The target was a sirohydrochlorin cobaltochelatase from Planctomycetota, or possibly one domain of it.

Target sequence: MSAAILLIAHGSRRPAANQDLVQLAVMLRPKVPGKIVEVAYLELAEPTIPEGLEKCRQSGAREIDMLPWFLSAGSHVTDDLSRFRDQFASEHPGLTVTLRPPVGLHPLMTDILLARLGERL

Its site comprised helices, loops and a strand residue, and was contacted by an antibody Fv.

Starting design: VH: QVQLVQSGAEVKKPGASVKVSCKAFGYTFTDYGIHWVRQAPGQGLEWVGWIDSDDGYTNYAQKFQGRVTMTRDTSISTAYMELSRLRSDDTAVYYCARKGEFFLYWDIWGQGTMVTVSS VL: DIQMTQSPSSVSASVGDRVTIACRASESIRSWLNWYQQRPGKAPQLLIYAAESLQSGVPSRFSGSGSGTDFTLTINSLQPEDFATYYCQQQFSPTKTFGGGTKLEIK

A model of the two together, with the target as the first chain:
Amino acid sequence: MSAAILLIAHGSRRPAANQDLVQLAVMLRPKVPGKIVEVAYLELAEPTIPEGLEKCRQSGAREIDMLPWFLSAGSHVTDDLSRFRDQFASEHPGLTVTLRPPVGLHPLMTDILLARLGERL
Amino acid sequence: QVQLVQSGAEVKKPGASVKVSCKAFGYTFTDYGIHWVRQAPGQGLEWVGWIDSDDGYTNYAQKFQGRVTMTRDTSISTAYMELSRLRSDDTAVYYCARKGEFFLYWDIWGQGTMVTVSS
Amino acid sequence: DIQMTQSPSSVSASVGDRVTIACRASESIRSWLNWYQQRPGKAPQLLIYAAESLQSGVPSRFSGSGSGTDFTLTINSLQPEDFATYYCQQQFSPTKTFGGGTKLEIK
């Protein structure tokens, strides 16, 4: 059974900002061997979420986890992501598409904050 | 300096195949996807499909699924579009165009390749 | 596939005129809408991306607006080099589609 993770960022007109999500995917792949890991953007950059979902499907995924890389998600963003999930699932019966909670408010985030306190720019 | 140069015009009979090449100059080929767009004489633009130059991922318009194959050879910075089982309504100019990894548009286009399908 | 309906199919206008071209998508494409200009015998050239963003080197007399399903291209103070065919194109879905084109001719 093939599974995929679609990492989702907001998107930016600045390519350097969009590269962070790509580098996060590179860091994630060794931690989820055997899973497909793709990236997509909600706004301002490609791949779009429909394009990222399609790439997961064409790569053989039967289960796709949409994993938002957001510090927080308001209701409008959550609604948008839910619509992308529902539209793609309706177009491809037999796929399971799951929207996961955003990364932001998670207990491990305090470990990240503490690590950052010891660093300088 | 940055340009896409396509192979020359082709004349084919119905039922044959054609393979059009698109060679990239002046940039890192694997940093940009290649899209293919065709235009029948006197008609509008029609997207055929695209290939990711780095990993070879492809996606095709439904109309061409099963008849088109897009490939690339990264060692010579060249993308290819092959269309099989040609019919007269495949007569068109075929363009390649590049798209940057995060970009929302195709910024550089090839000169076009005329493919004529006639008996 | 997302259908793109472009109107009018042709426009006759004079140098100095203001021209507006409409494009409608069959479903929301948010702001992933591009405008291309094509002169006879030439490859298309990008004018506007993301509905409203002007490509580098494109004169400021060109502007775009819209989001969702309804979009417009406006050319203020038409110049002789602007007589060409204009296409809208959605970049939102995995399968890309174009409008049918608007031919802008000299009156």

All complexes described here were computer models, and every binding outcome was predicted from them rather than measured. Residues are numbered sequentially along each chain, not by an antibody scheme.

The first mutant carried light-chain Trp32→Phe in CDR-L1, where tryptophan lay against target Glu43 and Thr48. After this replacement, predicted affinity was far higher, and the mutant became the current lead. Phenylalanine kept both contacts, while light-chain Glu27 and Gln91 gained hydrogen bonds to target Gln87 and Glu46, respectively. Light-chain Arg30 also met target Leu42, although heavy-chain Asn59 lost its hydrogen bond to target Gln58. The smaller ring may have let neighbouring loops settle more closely.

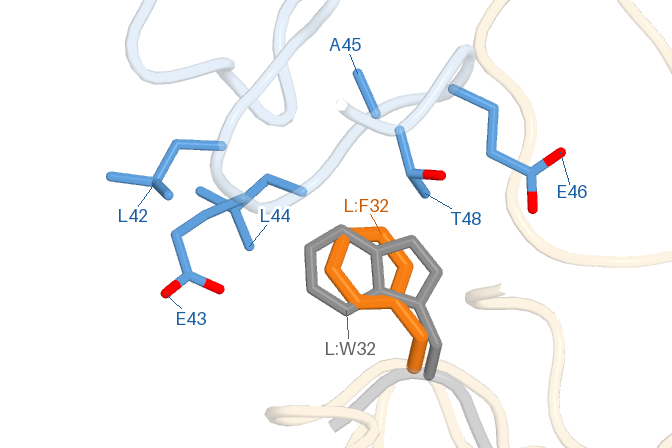
Light-chain Trp32→Phe is shown beside target Glu43 and Thr48, with the old side chain gray, the new one orange and target residues blue. Here and below, any dashes link polar atoms that lie close in one sampled model; the discussion ignores those that don't recur across predictions.

Light-chain Phe92→Gln altered a CDR-L3 residue that touched target Pro50 and Phe84 and hydrogen-bonded through its backbone to Thr48. Swapping in glutamine left a weaker predicted binder than the current lead. The backbone bond and Phe84 contact survived, but the Pro50 contact did not, suggesting that a ring covered this nonpolar patch better.

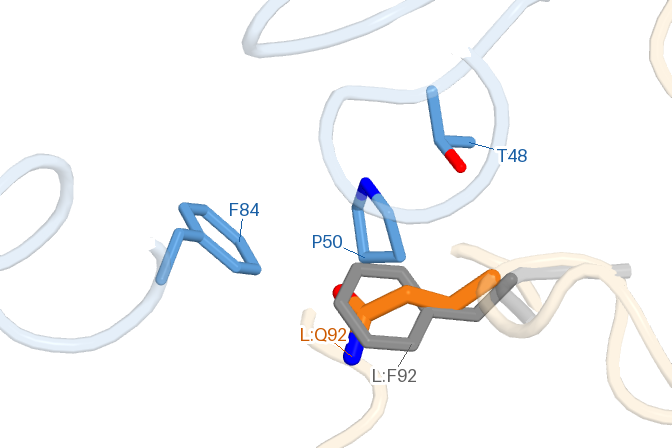
Light-chain Phe92→Gln is shown with target Thr48, Pro50 and Phe84.

In CDR-H2, heavy-chain Asp55→Tyr replaced a salt-bridge partner of target Lys55. Predicted affinity was reduced. Tyrosine found no stable contact, so the lost charge pairing probably went uncompensated.

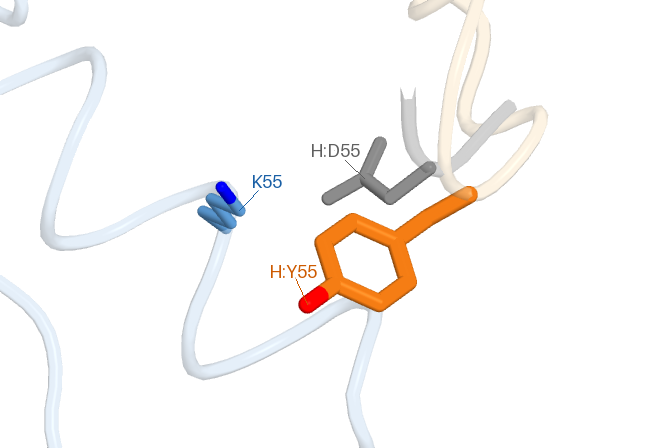
Heavy-chain Asp55→Tyr is shown with target Lys55.

Nearby, heavy-chain Tyr57→Gln exchanged a ring that rested on target Lys55 and Gln58. The replacement appeared roughly neutral for predicted binding and was not retained. Glutamine kept both contacts and hydrogen-bonded to target Ser59. Heavy-chain Asp52 gained a salt bridge to target Lys55, and heavy-chain Thr58 and Asn59 gained hydrogen bonds to target Gln58, but light-chain Gln91 lost contact with target Glu46. These changes may have cancelled out.

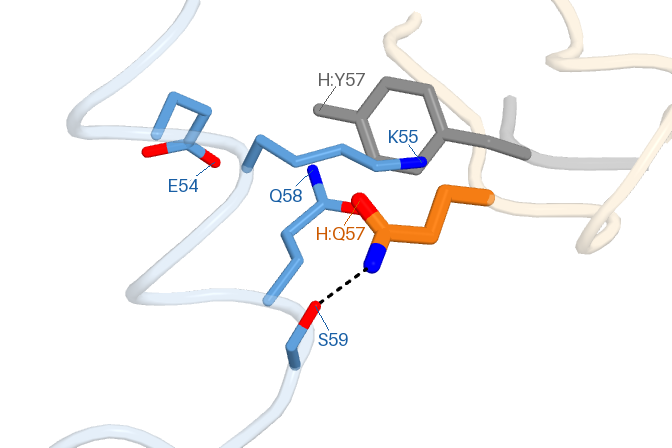
Heavy-chain Tyr57→Gln is shown with target Glu54, Lys55, Gln58 and Ser59.

Heavy-chain Lys99→Val changed a CDR-H3 residue that lay against target Glu46 and formed a salt bridge with it. Set against the current lead, the mutant was inferior in predicted binding. Valine made no lasting target contact, presumably being too short and lacking the complementary charge.

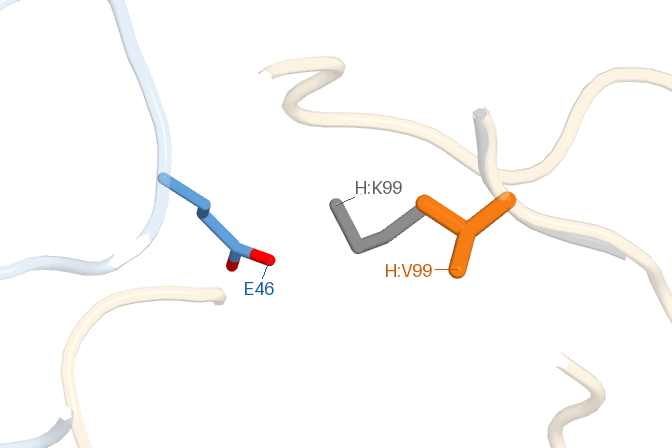
Heavy-chain Lys99→Val is shown with target Glu46.

Light-chain Pro94→Arg affected a CDR-L3 proline seated against helical target residues Pro50, Glu51 and Glu54. After the replacement, predicted affinity was far lower. The complex could not be modelled reliably, leaving the new contacts unknown. Despite the nearby acids, proline's compactness and rigidity may have mattered more than a positive charge.

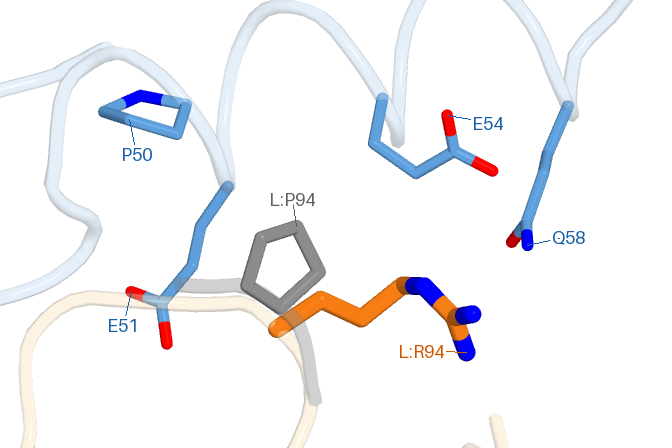
Light-chain Pro94→Arg is shown with target Pro50, Glu51, Glu54 and Gln58.

Heavy-chain Leu104→Tyr lay in CDR-H3, where leucine met target loop residues Leu44, Ala45 and Glu46. Introducing tyrosine left a much weaker predicted binder, with no dependable binding orientation. The longer, polar-tipped ring plausibly did not fit the space that leucine occupied.

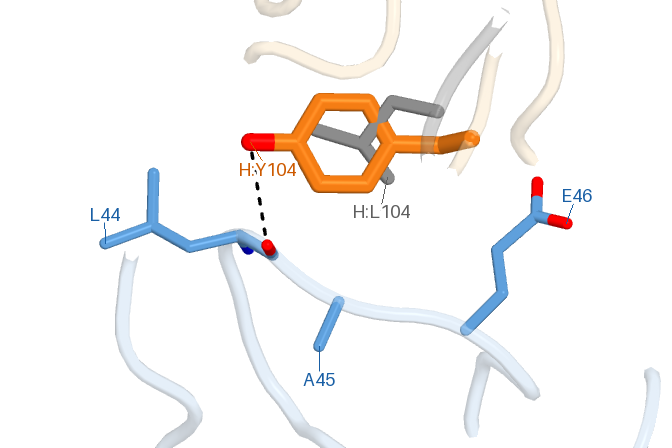
Heavy-chain Leu104→Tyr is shown with target Leu44, Ala45 and Glu46.

In the same loop, heavy-chain Phe102→Gly changed a residue that contacted target Pro15, Asn18, Gln19, Val22 and Tyr41 and shared a backbone-to-backbone hydrogen bond with Glu46. Computed affinity was sharply reduced, and the Fv's placement became uncertain. Glycine probably both vacated this surface and loosened the loop.

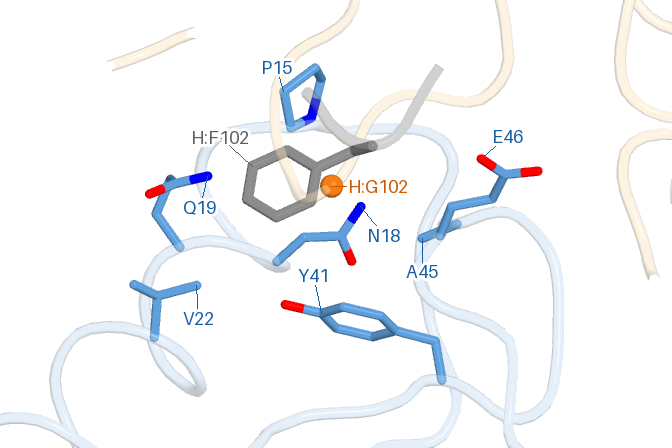
Heavy-chain Phe102→Gly is shown with target Pro15, Asn18, Gln19, Val22 and Tyr41.

Light-chain Gln91→Tyr replaced a CDR-L3 residue that touched and hydrogen-bonded to target Glu46. This amounted to a large loss for predicted binding. No trustworthy complex emerged, but the bulky ring may have crowded a glutamate already surrounded by heavy-chain residues.

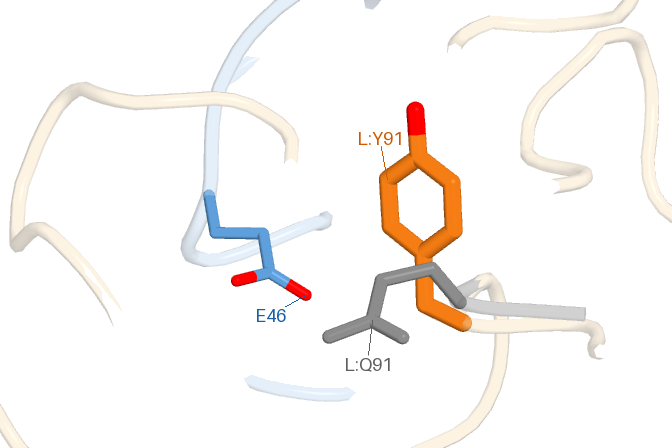
Light-chain Gln91→Tyr is shown with target Glu46.

Also in CDR-L3, light-chain Lys96→Asn exchanged the salt-bridge partner of target Glu51. Compared with the current lead, the mutant's predicted binding was far inferior. Its contacts could not be assigned with confidence, although a short, neutral amide would be unlikely to substitute for lysine against this acidic surface.

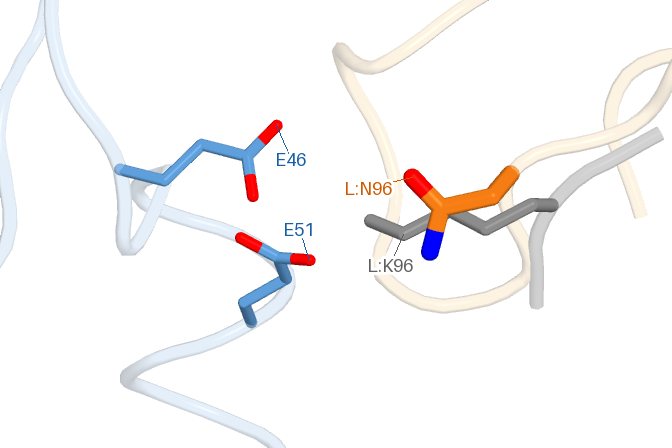
Light-chain Lys96→Asn is superimposed on the earlier design's pose, beside target Glu46 and Glu51.

In CDR-L2, light-chain Ser53→Asp altered a residue hydrogen-bonded to target Arg13. After this replacement, predicted affinity was higher, and the mutant became the current lead. Aspartate formed a salt bridge with the same arginine, and the added charge attraction probably explained the gain.

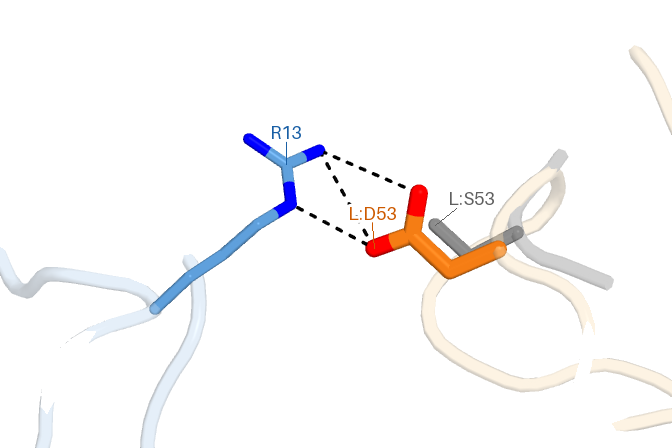
Light-chain Ser53→Asp is shown with target Arg13.

A double mutant combined heavy-chain Thr58→Leu in CDR-H2 with heavy-chain Gly100→Glu in CDR-H3. The threonine only grazed target Gln58, and the glycine had no persistent target contact. Swapping in the pair gave a stronger predicted binder, and both were carried forward. Leucine remained marginal and glutamate found no steady partner on the target, so the contacts did not explain the gain, and neither replacement could be credited alone.

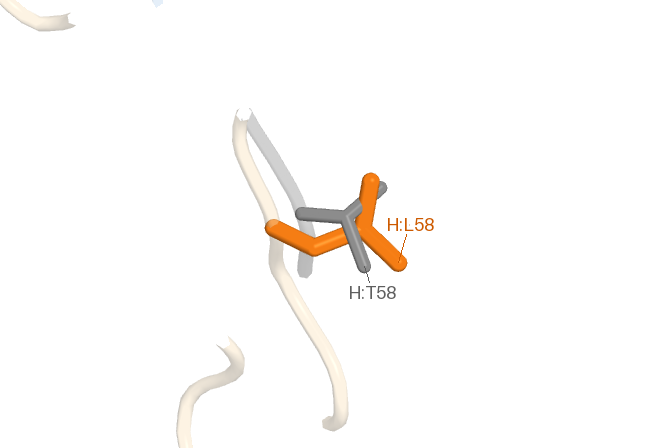
Heavy-chain Thr58→Leu is shown with no target residue near enough to draw.

Light-chain Arg30→Leu changed a CDR-L1 arginine that, in the current lead, formed a salt bridge with target Asp80 and leaned on Phe84. Predicted affinity was greatly reduced, and no reliable binding arrangement was obtained. A hydrophobic side chain apparently could not stand in for the charged one.

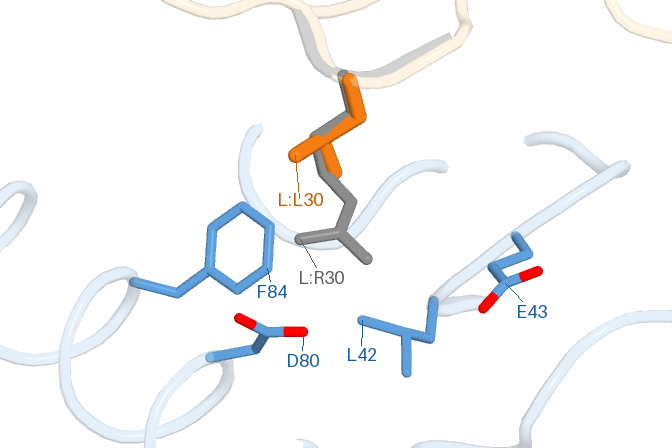
Light-chain Arg30→Leu is superimposed on the earlier design's pose, beside target Leu42, Glu43, Asp80 and Phe84.

Light-chain Ser93→Thr concerned a CDR-L3 residue that just brushed target Glu51. It made little difference to predicted binding and was not kept. Threonine was equally peripheral, which suggested that its extra methyl group had little to engage.

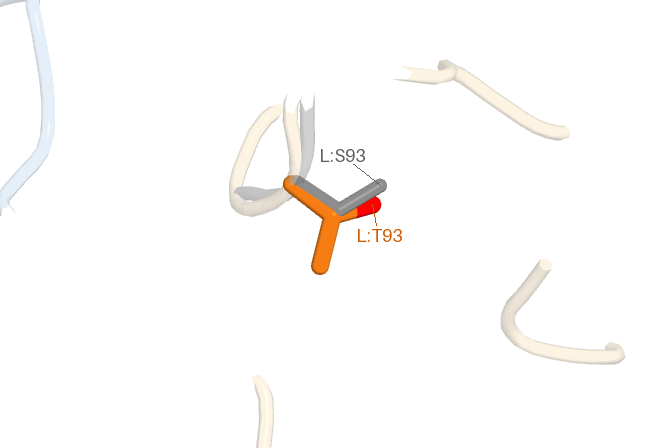
Light-chain Ser93→Thr is shown without target residues, none being close enough to draw.

Light-chain Arg30→Thr placed a small polar residue where arginine met target Asp80 and Phe84. Set against the current lead, this mutant was far inferior in computed binding. Threonine lost the salt bridge and scarcely reached Phe84. Together with the leucine result, this pointed to a need for length and positive charge.

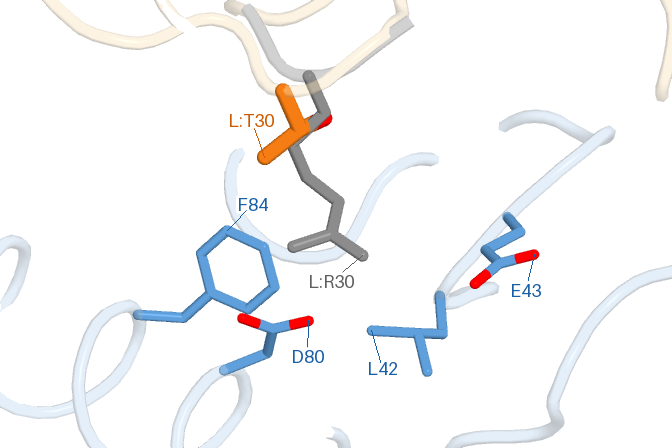
Light-chain Arg30→Thr is shown with target Leu42, Glu43, Asp80 and Phe84.

Another double mutant joined heavy-chain Phe102→Gln, at the ring contacting the target patch around Val22 and Tyr41, with light-chain Arg30→Lys, at the partner of target Asp80 and Phe84. After both replacements, predicted affinity was lower, and neither was retained. Glutamine kept the backbone bond to target Glu46, touched Tyr41 and hydrogen-bonded to Gln19 and Tyr41, but lost Pro15, Asn18 and Val22. Lysine formed salt bridges with target Glu43 and Asp80 and lay against Leu42 and Phe84. Elsewhere, heavy-chain Lys99 no longer packed against target Glu46. Reduced nonpolar contact was a plausible cause, although the two effects could not be separated.

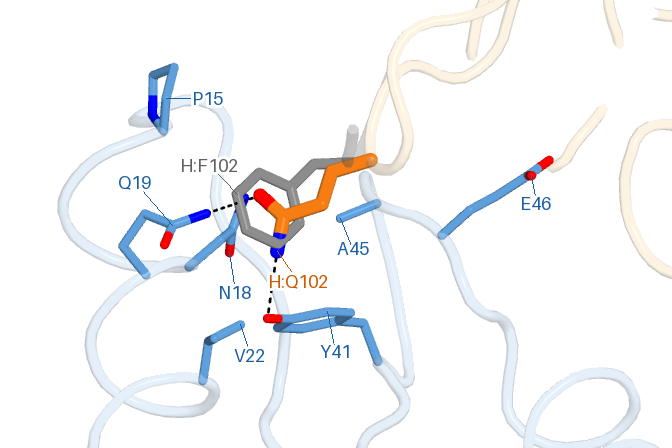
Heavy-chain Phe102→Gln is shown with target Pro15, Asn18, Gln19, Val22, Tyr41 and Glu46.

The best design overall therefore carried light-chain Trp32→Phe and Ser53→Asp with heavy-chain Thr58→Leu and Gly100→Glu. Its interface was modelled with confidence, and its predicted binding far exceeded that of the starting design.

Best design: VH: QVQLVQSGAEVKKPGASVKVSCKAFGYTFTDYGIHWVRQAPGQGLEWVGWIDSDDGYLNYAQKFQGRVTMTRDTSISTAYMELSRLRSDDTAVYYCARKEEFFLYWDIWGQGTMVTVSS VL: DIQMTQSPSSVSASVGDRVTIACRASESIRSFLNWYQQRPGKAPQLLIYAAEDLQSGVPSRFSGSGSGTDFTLTINSLQPEDFATYYCQQQFSPTKTFGGGTKLEIK

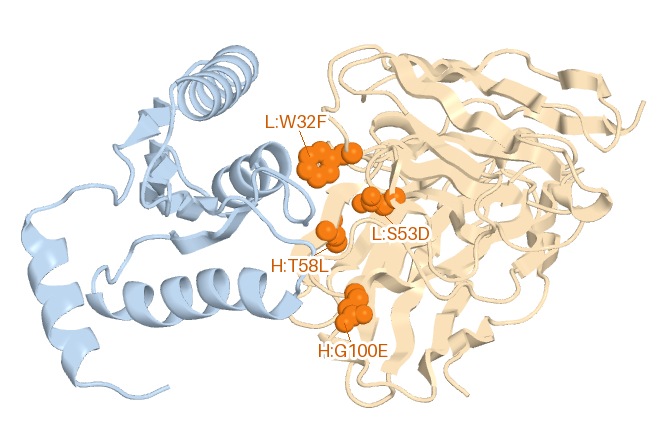
The whole final complex is shown with the target pale blue, the binder pale orange and side chains differing from the start as orange spheres.

Taken together, the predictions favored a binder that complemented the target's charges. Long, positive side chains suited heavy-chain 99 and light-chain 96 and 30, facing target Glu46, Glu51 and Asp80, while aspartates suited heavy-chain 55 and light-chain 53, facing target Lys55 and Arg13. The favored packing came from phenylalanines at heavy-chain 102 and light-chain 32 and 92, leucine at heavy-chain 104 and proline at light-chain 94, with light-chain Gln91 supplying a hydrogen bond. Heavy-chain Leu58 and Glu100 were favored as a pair, while heavy-chain 57 and light-chain 93 each tolerated the one alternative tried. The predictions argued against neutralizing the salt bridges, removing the rings at heavy-chain 102 or light-chain 92, and placing bulkier residues at heavy-chain 104 or light-chain 32, 91 and 94.